# Mutations in a minibinder against a Rhodobacterales lipocalin

The target is an apolipoprotein D and lipocalin family protein from Rhodobacterales.

Target sequence: MVGCQKPAETVAPMALRNQSAPVAAQVDATEARISGDWRVVAGVGIPVGSKVSIGQGVMAVNGSALPLAQVGPGQFNAAGTALWVHWLDADARTVAMGDPDGHWYFVMDRTGKPGERMTAARTILDWYGYDTTRL

Starting binder: MLEGYELIAEYEVIANEDPPIKLEDYIGNEILLERNGQVRELRLTKYIAQAFANDFKHHNTTVRVYRKKQ

In silico complex, binder last:
């Protein structure tokens, strides 16, 4: 029974999101609202402490540019990987983002010290099915 | 049902429509959310209420909101 064929290019699931959980993007999260400088304060697929800059169709992670395109309301593509805004706080100070396929998800804060916003960010990511024990 | 909680809202999620409940009215309360068999207890703060006020993309998903009885 060794070598039972599966579909070609089966990617080992690094899906750290329950694919059965409902998931949504915050529809008013435009590139303009998430533009500027951020620090990653929790993350899977991106190092904690990373400096992120967003603007003009680019997401630069520690100075390394990724093309960033909006593909729907609150939904982006970063260098071929989905990146949805799951929560942008009302002051645009803290943002929770993720790939619904579970390849990466993280929380960024403009000051690096989100305080109570961190609890909200973890809670909404957990509600959307992400494995927040890895954050 | 859920011991010690009373149902305060039950609604179908419709994308880009506000739910019929304003969670900000319940800041400080212990709330229980139920969706698709998933249950989550929350003590509502300003930021948690804000985060959960987002639209959902999954149509025909019923959400039940309960408040802990006083």

All structures and changes in binding are computed, not measured.

## 1. Q50R and N54I

In the binder's helix, Q50 hydrogen-bonds to target W87 and the A90 backbone, and N54 to target Q26. Bearing Q50R and N54I, the binder is predicted to bind far less strongly. No reliable pose emerges, so lost hydrogen bonds are only a possible cause. The starting design remains the current lead, since only improvements carry forward.

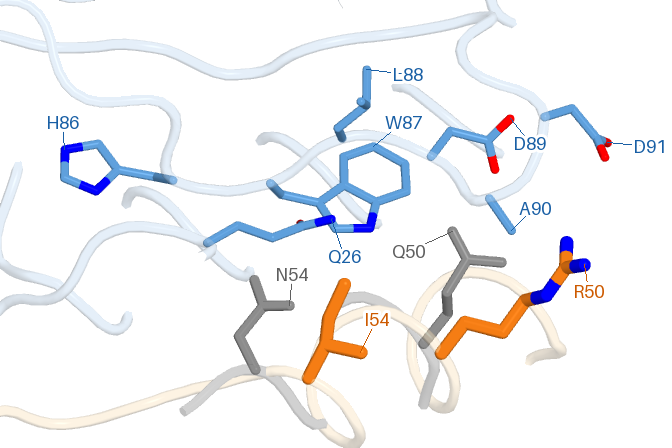
Q50R and N54I near target Q26, W87 and A90, with old side chains gray, new ones orange and target residues blue. Throughout, dashed lines are the polar contacts of just the one model drawn; the text goes by what most predictions agree on, which may be fewer bonds.

## 2. Q50R, F52H and F56N

Q50R returns with two other helix mutations. F52 lies against target T123, I124 and W127, while F56 has no stable contact. In this binder, the set sharply reduces predicted binding. The complex cannot be modelled reliably, though histidine may be too polar for that largely hydrophobic patch.

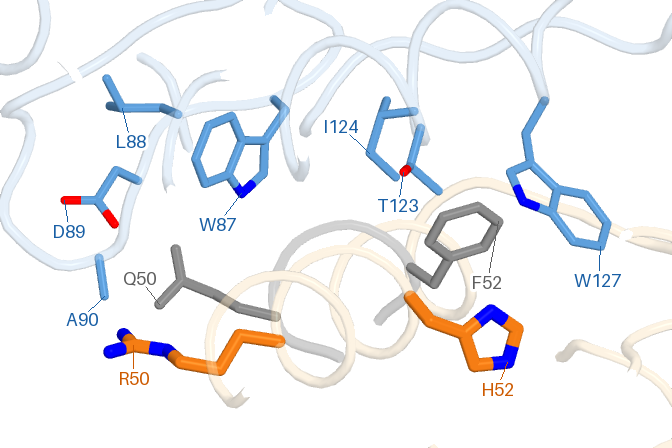
Q50R and F52H near target W87, A90, I124 and W127.

## 3. N16Y and Y47F

Loop residue N16 grazes target V27. Helix residue Y47 rests on target W87, E116 and R117, hydrogen-bonding to the last. Carrying both mutations, the modelled complex appears about as stable as the current lead, and neither is kept. Y16 packs against V27 and F47 retains the ring contacts, while binder R40 loses packing with target D126. The Y47 hydroxyl may be dispensable.

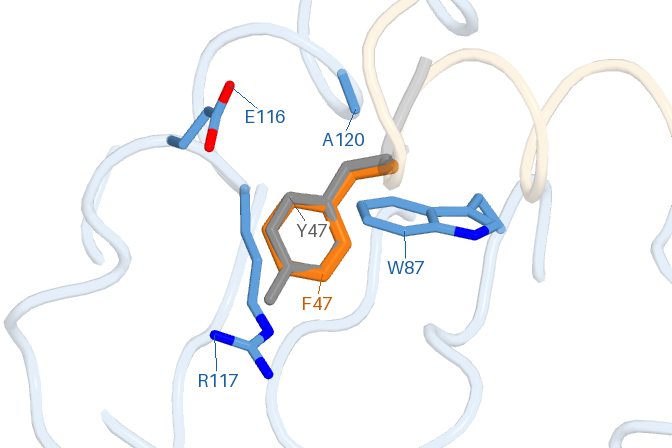
Y47F beside target W87, E116 and R117.

## 4. F52H, D55S and K57S

Along the helix, F52 covers target T123, I124 and W127, D55 brushes target A24 and Y128, and K57 has no regular partner. Given these mutations, binding is expected to be greatly diminished. H52 keeps the same neighbors, S55 remains marginal, and binder Y47 leaves target W87. Similar contacts may be worth less from a polar ring.

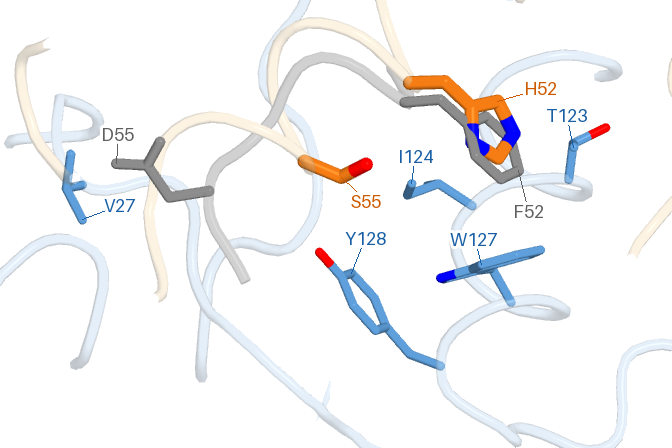
F52H and D55S near target I124, W127 and Y128.

## 5. R35N and F52M

Strand residue R35 touches target P22 and W127, sharing the latter with binder F52. The prediction for this pair is strongly unfavorable. No dependable structure results, but shortening one side chain and removing the other's ring could leave W127 poorly covered.

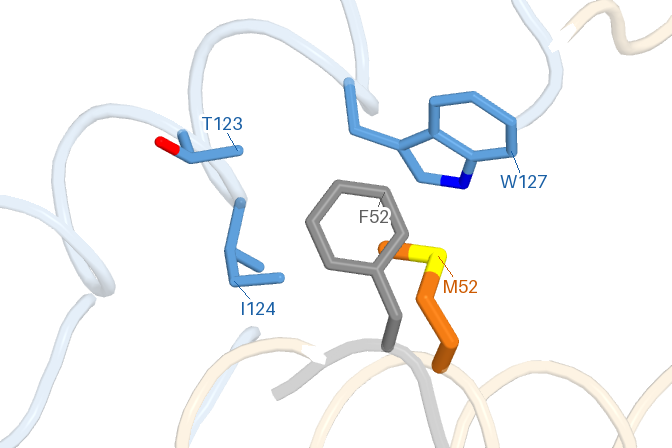
F52M beside target T123, I124 and W127.

## 6. L33Y, Q38R and K57S

Strand residues L33 and Q38 skim target W127, with Q38 also near target A21 and P22. K57 makes no lasting contact. The change seems to do little to predicted binding and is dropped. Y33 and R38 both settle against W127, and R38 hydrogen-bonds to its backbone. Lost packing between binder R40 and target D126 may offset these gains.

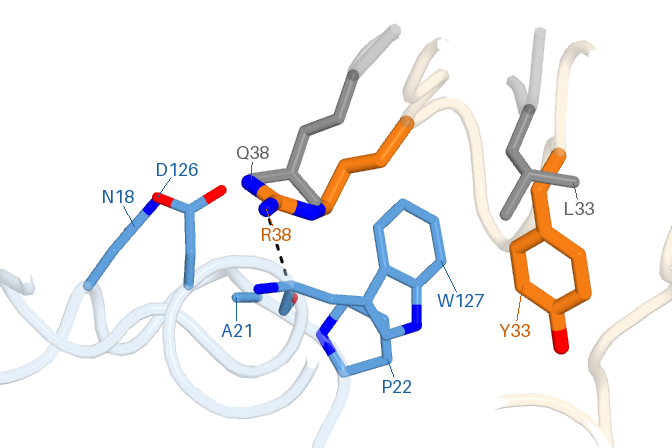
L33Y and Q38R near target P22, D126 and W127.

## 7. L33I, Q50E and H59F

L33 only skims target W127, Q50 engages target W87 and A90, and loop residue H59 lacks a steady partner. Bearing these substitutions, the binder is predicted to bind more strongly and becomes the current lead.

F59 nestles against target P22, V23, A24 and Y128. I33 packs against W127, whose backbone now hydrogen-bonds to binder Q38. E50 keeps only the bond to the A90 backbone, and binder R40 loses packing with target D126. Added nonpolar burial plausibly explains the gain, although no mutation is isolated.

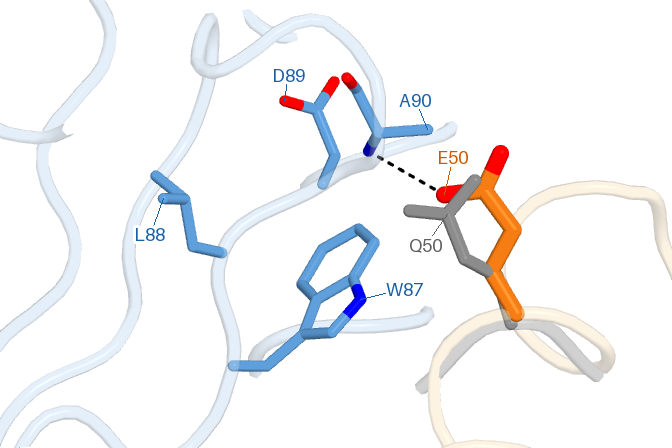
Q50E beside target W87, D89 and A90.

## 8. N16W, V39R and D55V

N16 and strand residue V39 lightly touch target V27 and W127, respectively. In the current lead, D55 hydrogen-bonds to target W127 and Y128. Here, the mutations greatly reduce predicted binding. W16 stays peripheral, R39 finds no partner, and binder N36 loses target P22. V55 touches both aromatic residues, but its side chain cannot hydrogen-bond, which may contribute to the loss.

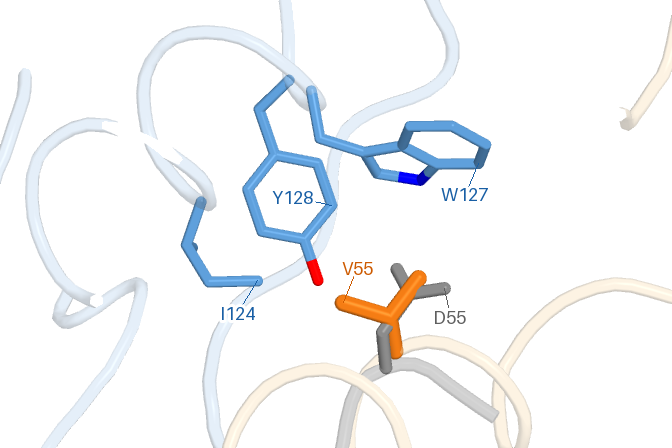
D55V beside target W127 and Y128.

## 9. Q38V, Y47E and H58Q

Q38 hydrogen-bonds to the target W127 backbone, Y47 to target R117, and helix residue H58 to the target A25 backbone. Carrying these mutations, the modelled complex appears much less stable than the current lead. Each replacement retains some packing, but these bonds vanish, a plausible cause. E47 may also be repelled by target E116.

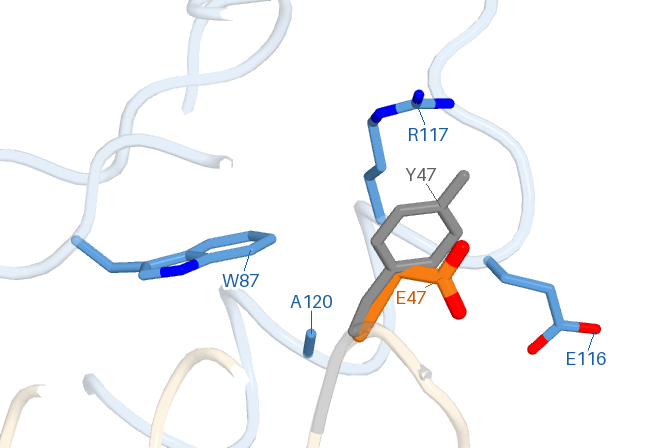
Y47E beside target W87, E116 and R117.

## 10. N36T, F52W and D55Y

Loop residue N36 touches target P22, while F52 and D55 face the target helix spanning T123 to Y128. Given these mutations, much weaker binding is expected. T36 disengages, W52 loses target I124, and both Y55 and binder Q38 lack the earlier hydrogen bonds. The larger rings may fit poorly here.

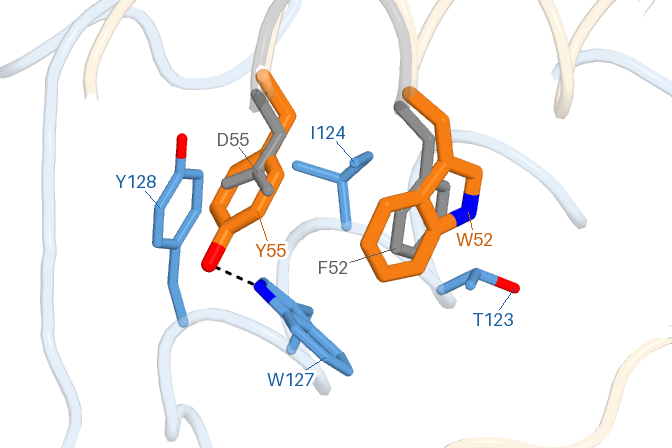
F52W and D55Y near target I124, W127 and Y128.

## 11. Y47W and E50F

Y47 lies on target W87, E116 and R117, and E50 bonds to the target A90 backbone. The computed effect is highly unfavorable, with no trustworthy pose. Tryptophan may crowd its site, and phenylalanine cannot supply glutamate's hydrogen bond.

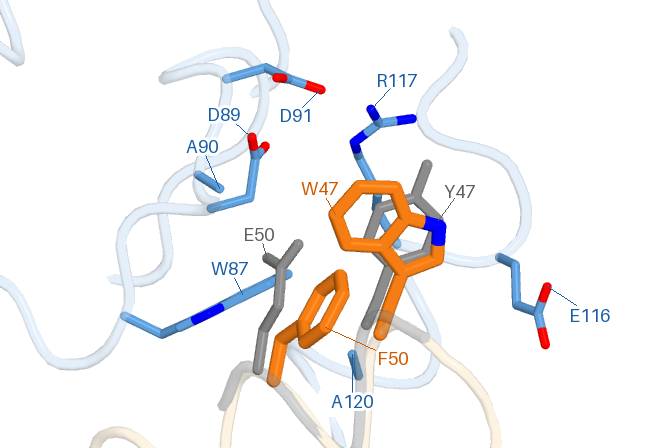
Y47W and E50F near target W87, A90 and R117.

## 12. A9S and V13G

A9 and V13 sit in the binder's first strand, without persistent target contacts. The change seems to help predicted binding, and this candidate becomes the current lead. Neither new residue engages the target, but binder E50 gains packing against target D89 and A90. A small shift in the fold is possible, though the contacts offer no direct explanation.

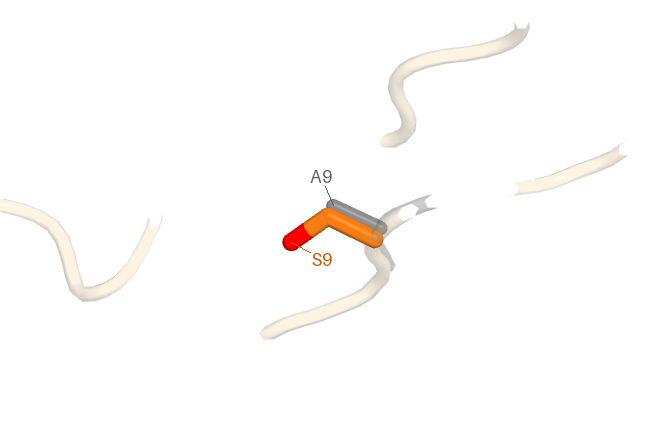
A9S, with no target residue close enough to draw.

## 13. N16Q, F52L and F59V

N16 grazes target V27, F52 covers target T123, I124 and W127, and F59 meets target P22, V23, A24 and Y128. Bearing these substitutions, the binder is predicted to bind far more weakly. Q16 and V59 lose contact, L52 merely brushes I124, and binder Q38 leaves P22. The smaller side chains probably cannot fill the space the rings occupy.

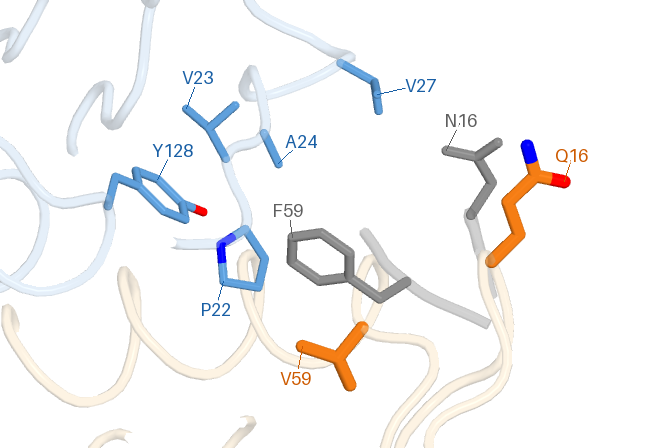
N16Q and F59V near target P22, V27 and Y128.

## 14. Y47H, I48N and F52L

Y47, I48 and F52 line the binder's helix, meeting target residues that include R117, A120 and I124, respectively. In this binder, the mutations severely reduce predicted binding. H47 and binder T45 gain hydrogen bonds to target E116, and N48 adds target T123, but L52 retains only T123 and binder Q38 loses packing with target W127. New polar contacts apparently fail to replace hydrophobic burial.

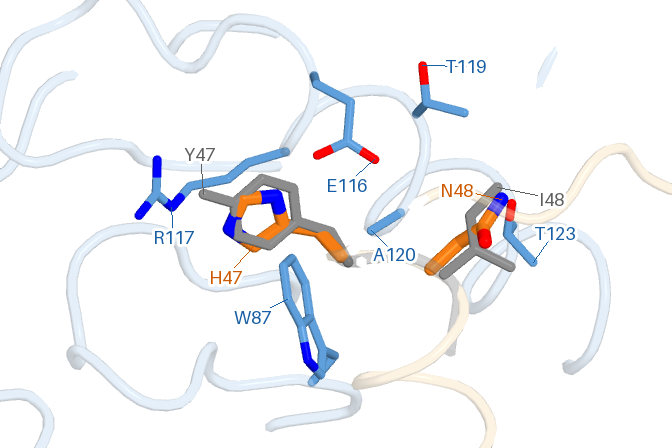
Y47H and I48N near target E116, A120 and T123.

## 15. N16Y and F52L

N16 sits at the edge of target V27, and F52 spans target T123, I124 and W127. Carrying this pair, the modelled complex appears far less stable than the current lead. Y16 remains marginal, L52 keeps only W127, and binder Q38 leaves target P22. Since N16Y is tolerated in candidate 3, F52L is the likelier cause, though the backgrounds differ.

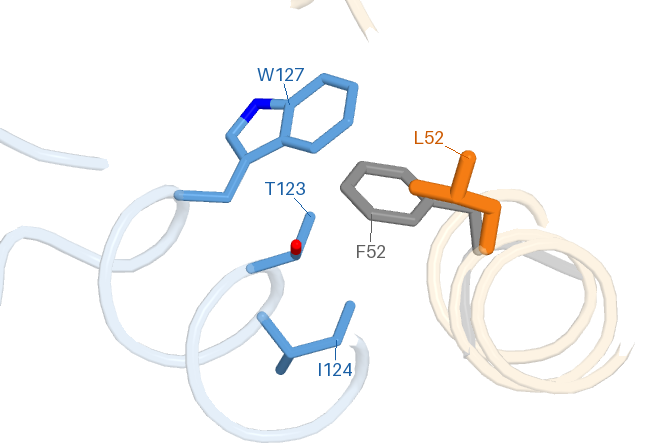
F52L beside target T123, I124 and W127.

## 16. E50L and D55M

E50 hydrogen-bonds to target W87 and the A90 backbone, and D55 to target W127 and Y128. Given both mutations, binding is expected to fall steeply. The binder cannot be placed with confidence, perhaps because nonpolar side chains leave those target groups unsatisfied.

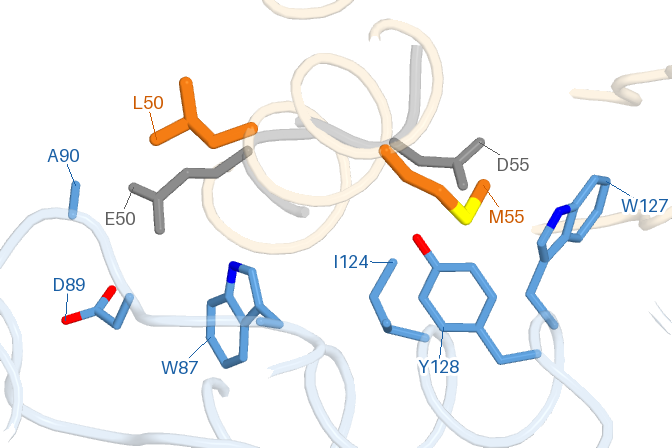
E50L and D55M near target W87, A90, W127 and Y128.

## 17. A51R and F59V

Helix residue A51 tucks against target W87 and I124, and F59 bridges the target's P22 to A24 loop and Y128. The prediction is strongly unfavorable, and the pose is uncertain. Arginine may be too large for alanine's site, and valine too short to replace the ring.

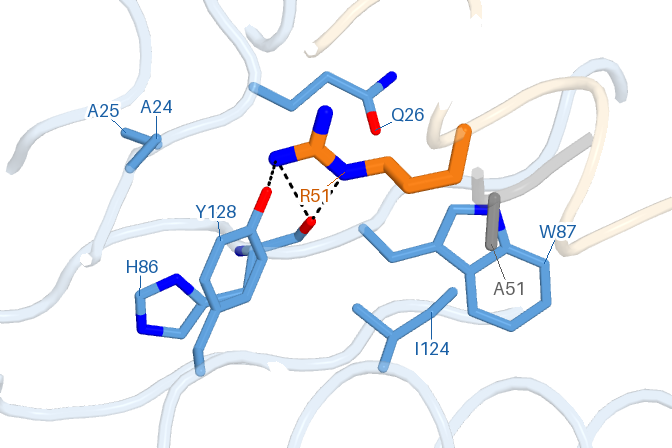
A51R near target Q26, W87 and I124.

## The resulting design

Candidate 12 is the best overall, carrying A9S, V13G, L33I, Q50E and H59F. Its predicted binding is far better than the starting design's, and its interface is modelled with confidence.

Final binder: MLEGYELISEYEGIANEDPPIKLEDYIGNEILIERNGQVRELRLTKYIAEAFANDFKHFNTTVRVYRKKQ

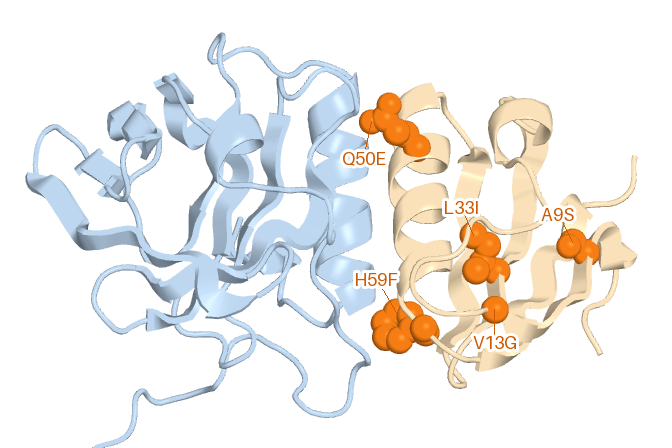
The final complex, with the target pale blue, the binder pale orange and side chains that differ from the start as orange spheres.

## What this target wants

The predictions favor a binder helix with a hydrophobic face against target W87, A120, I124 and W127. That face has tyrosine or possibly phenylalanine at 47, isoleucine at 48, a small residue at 51 and phenylalanine at 52. Hydrogen bonds border it, from binder E50 to target W87 and A90, N54 to target Q26, and D55 to target W127 and Y128. Binder I33, R35, Q38 and R40 surround target W127, R40 forms a salt bridge with target D126, and F59 covers the target's P22 to A24 loop.

The predictions disfavor replacing F52, removing hydrogen-bonding groups at 50 or 55, enlarging A51, shrinking F59, or placing glutamate, histidine or tryptophan at 47. Because every candidate combines mutations, these preferences for single positions remain inferences.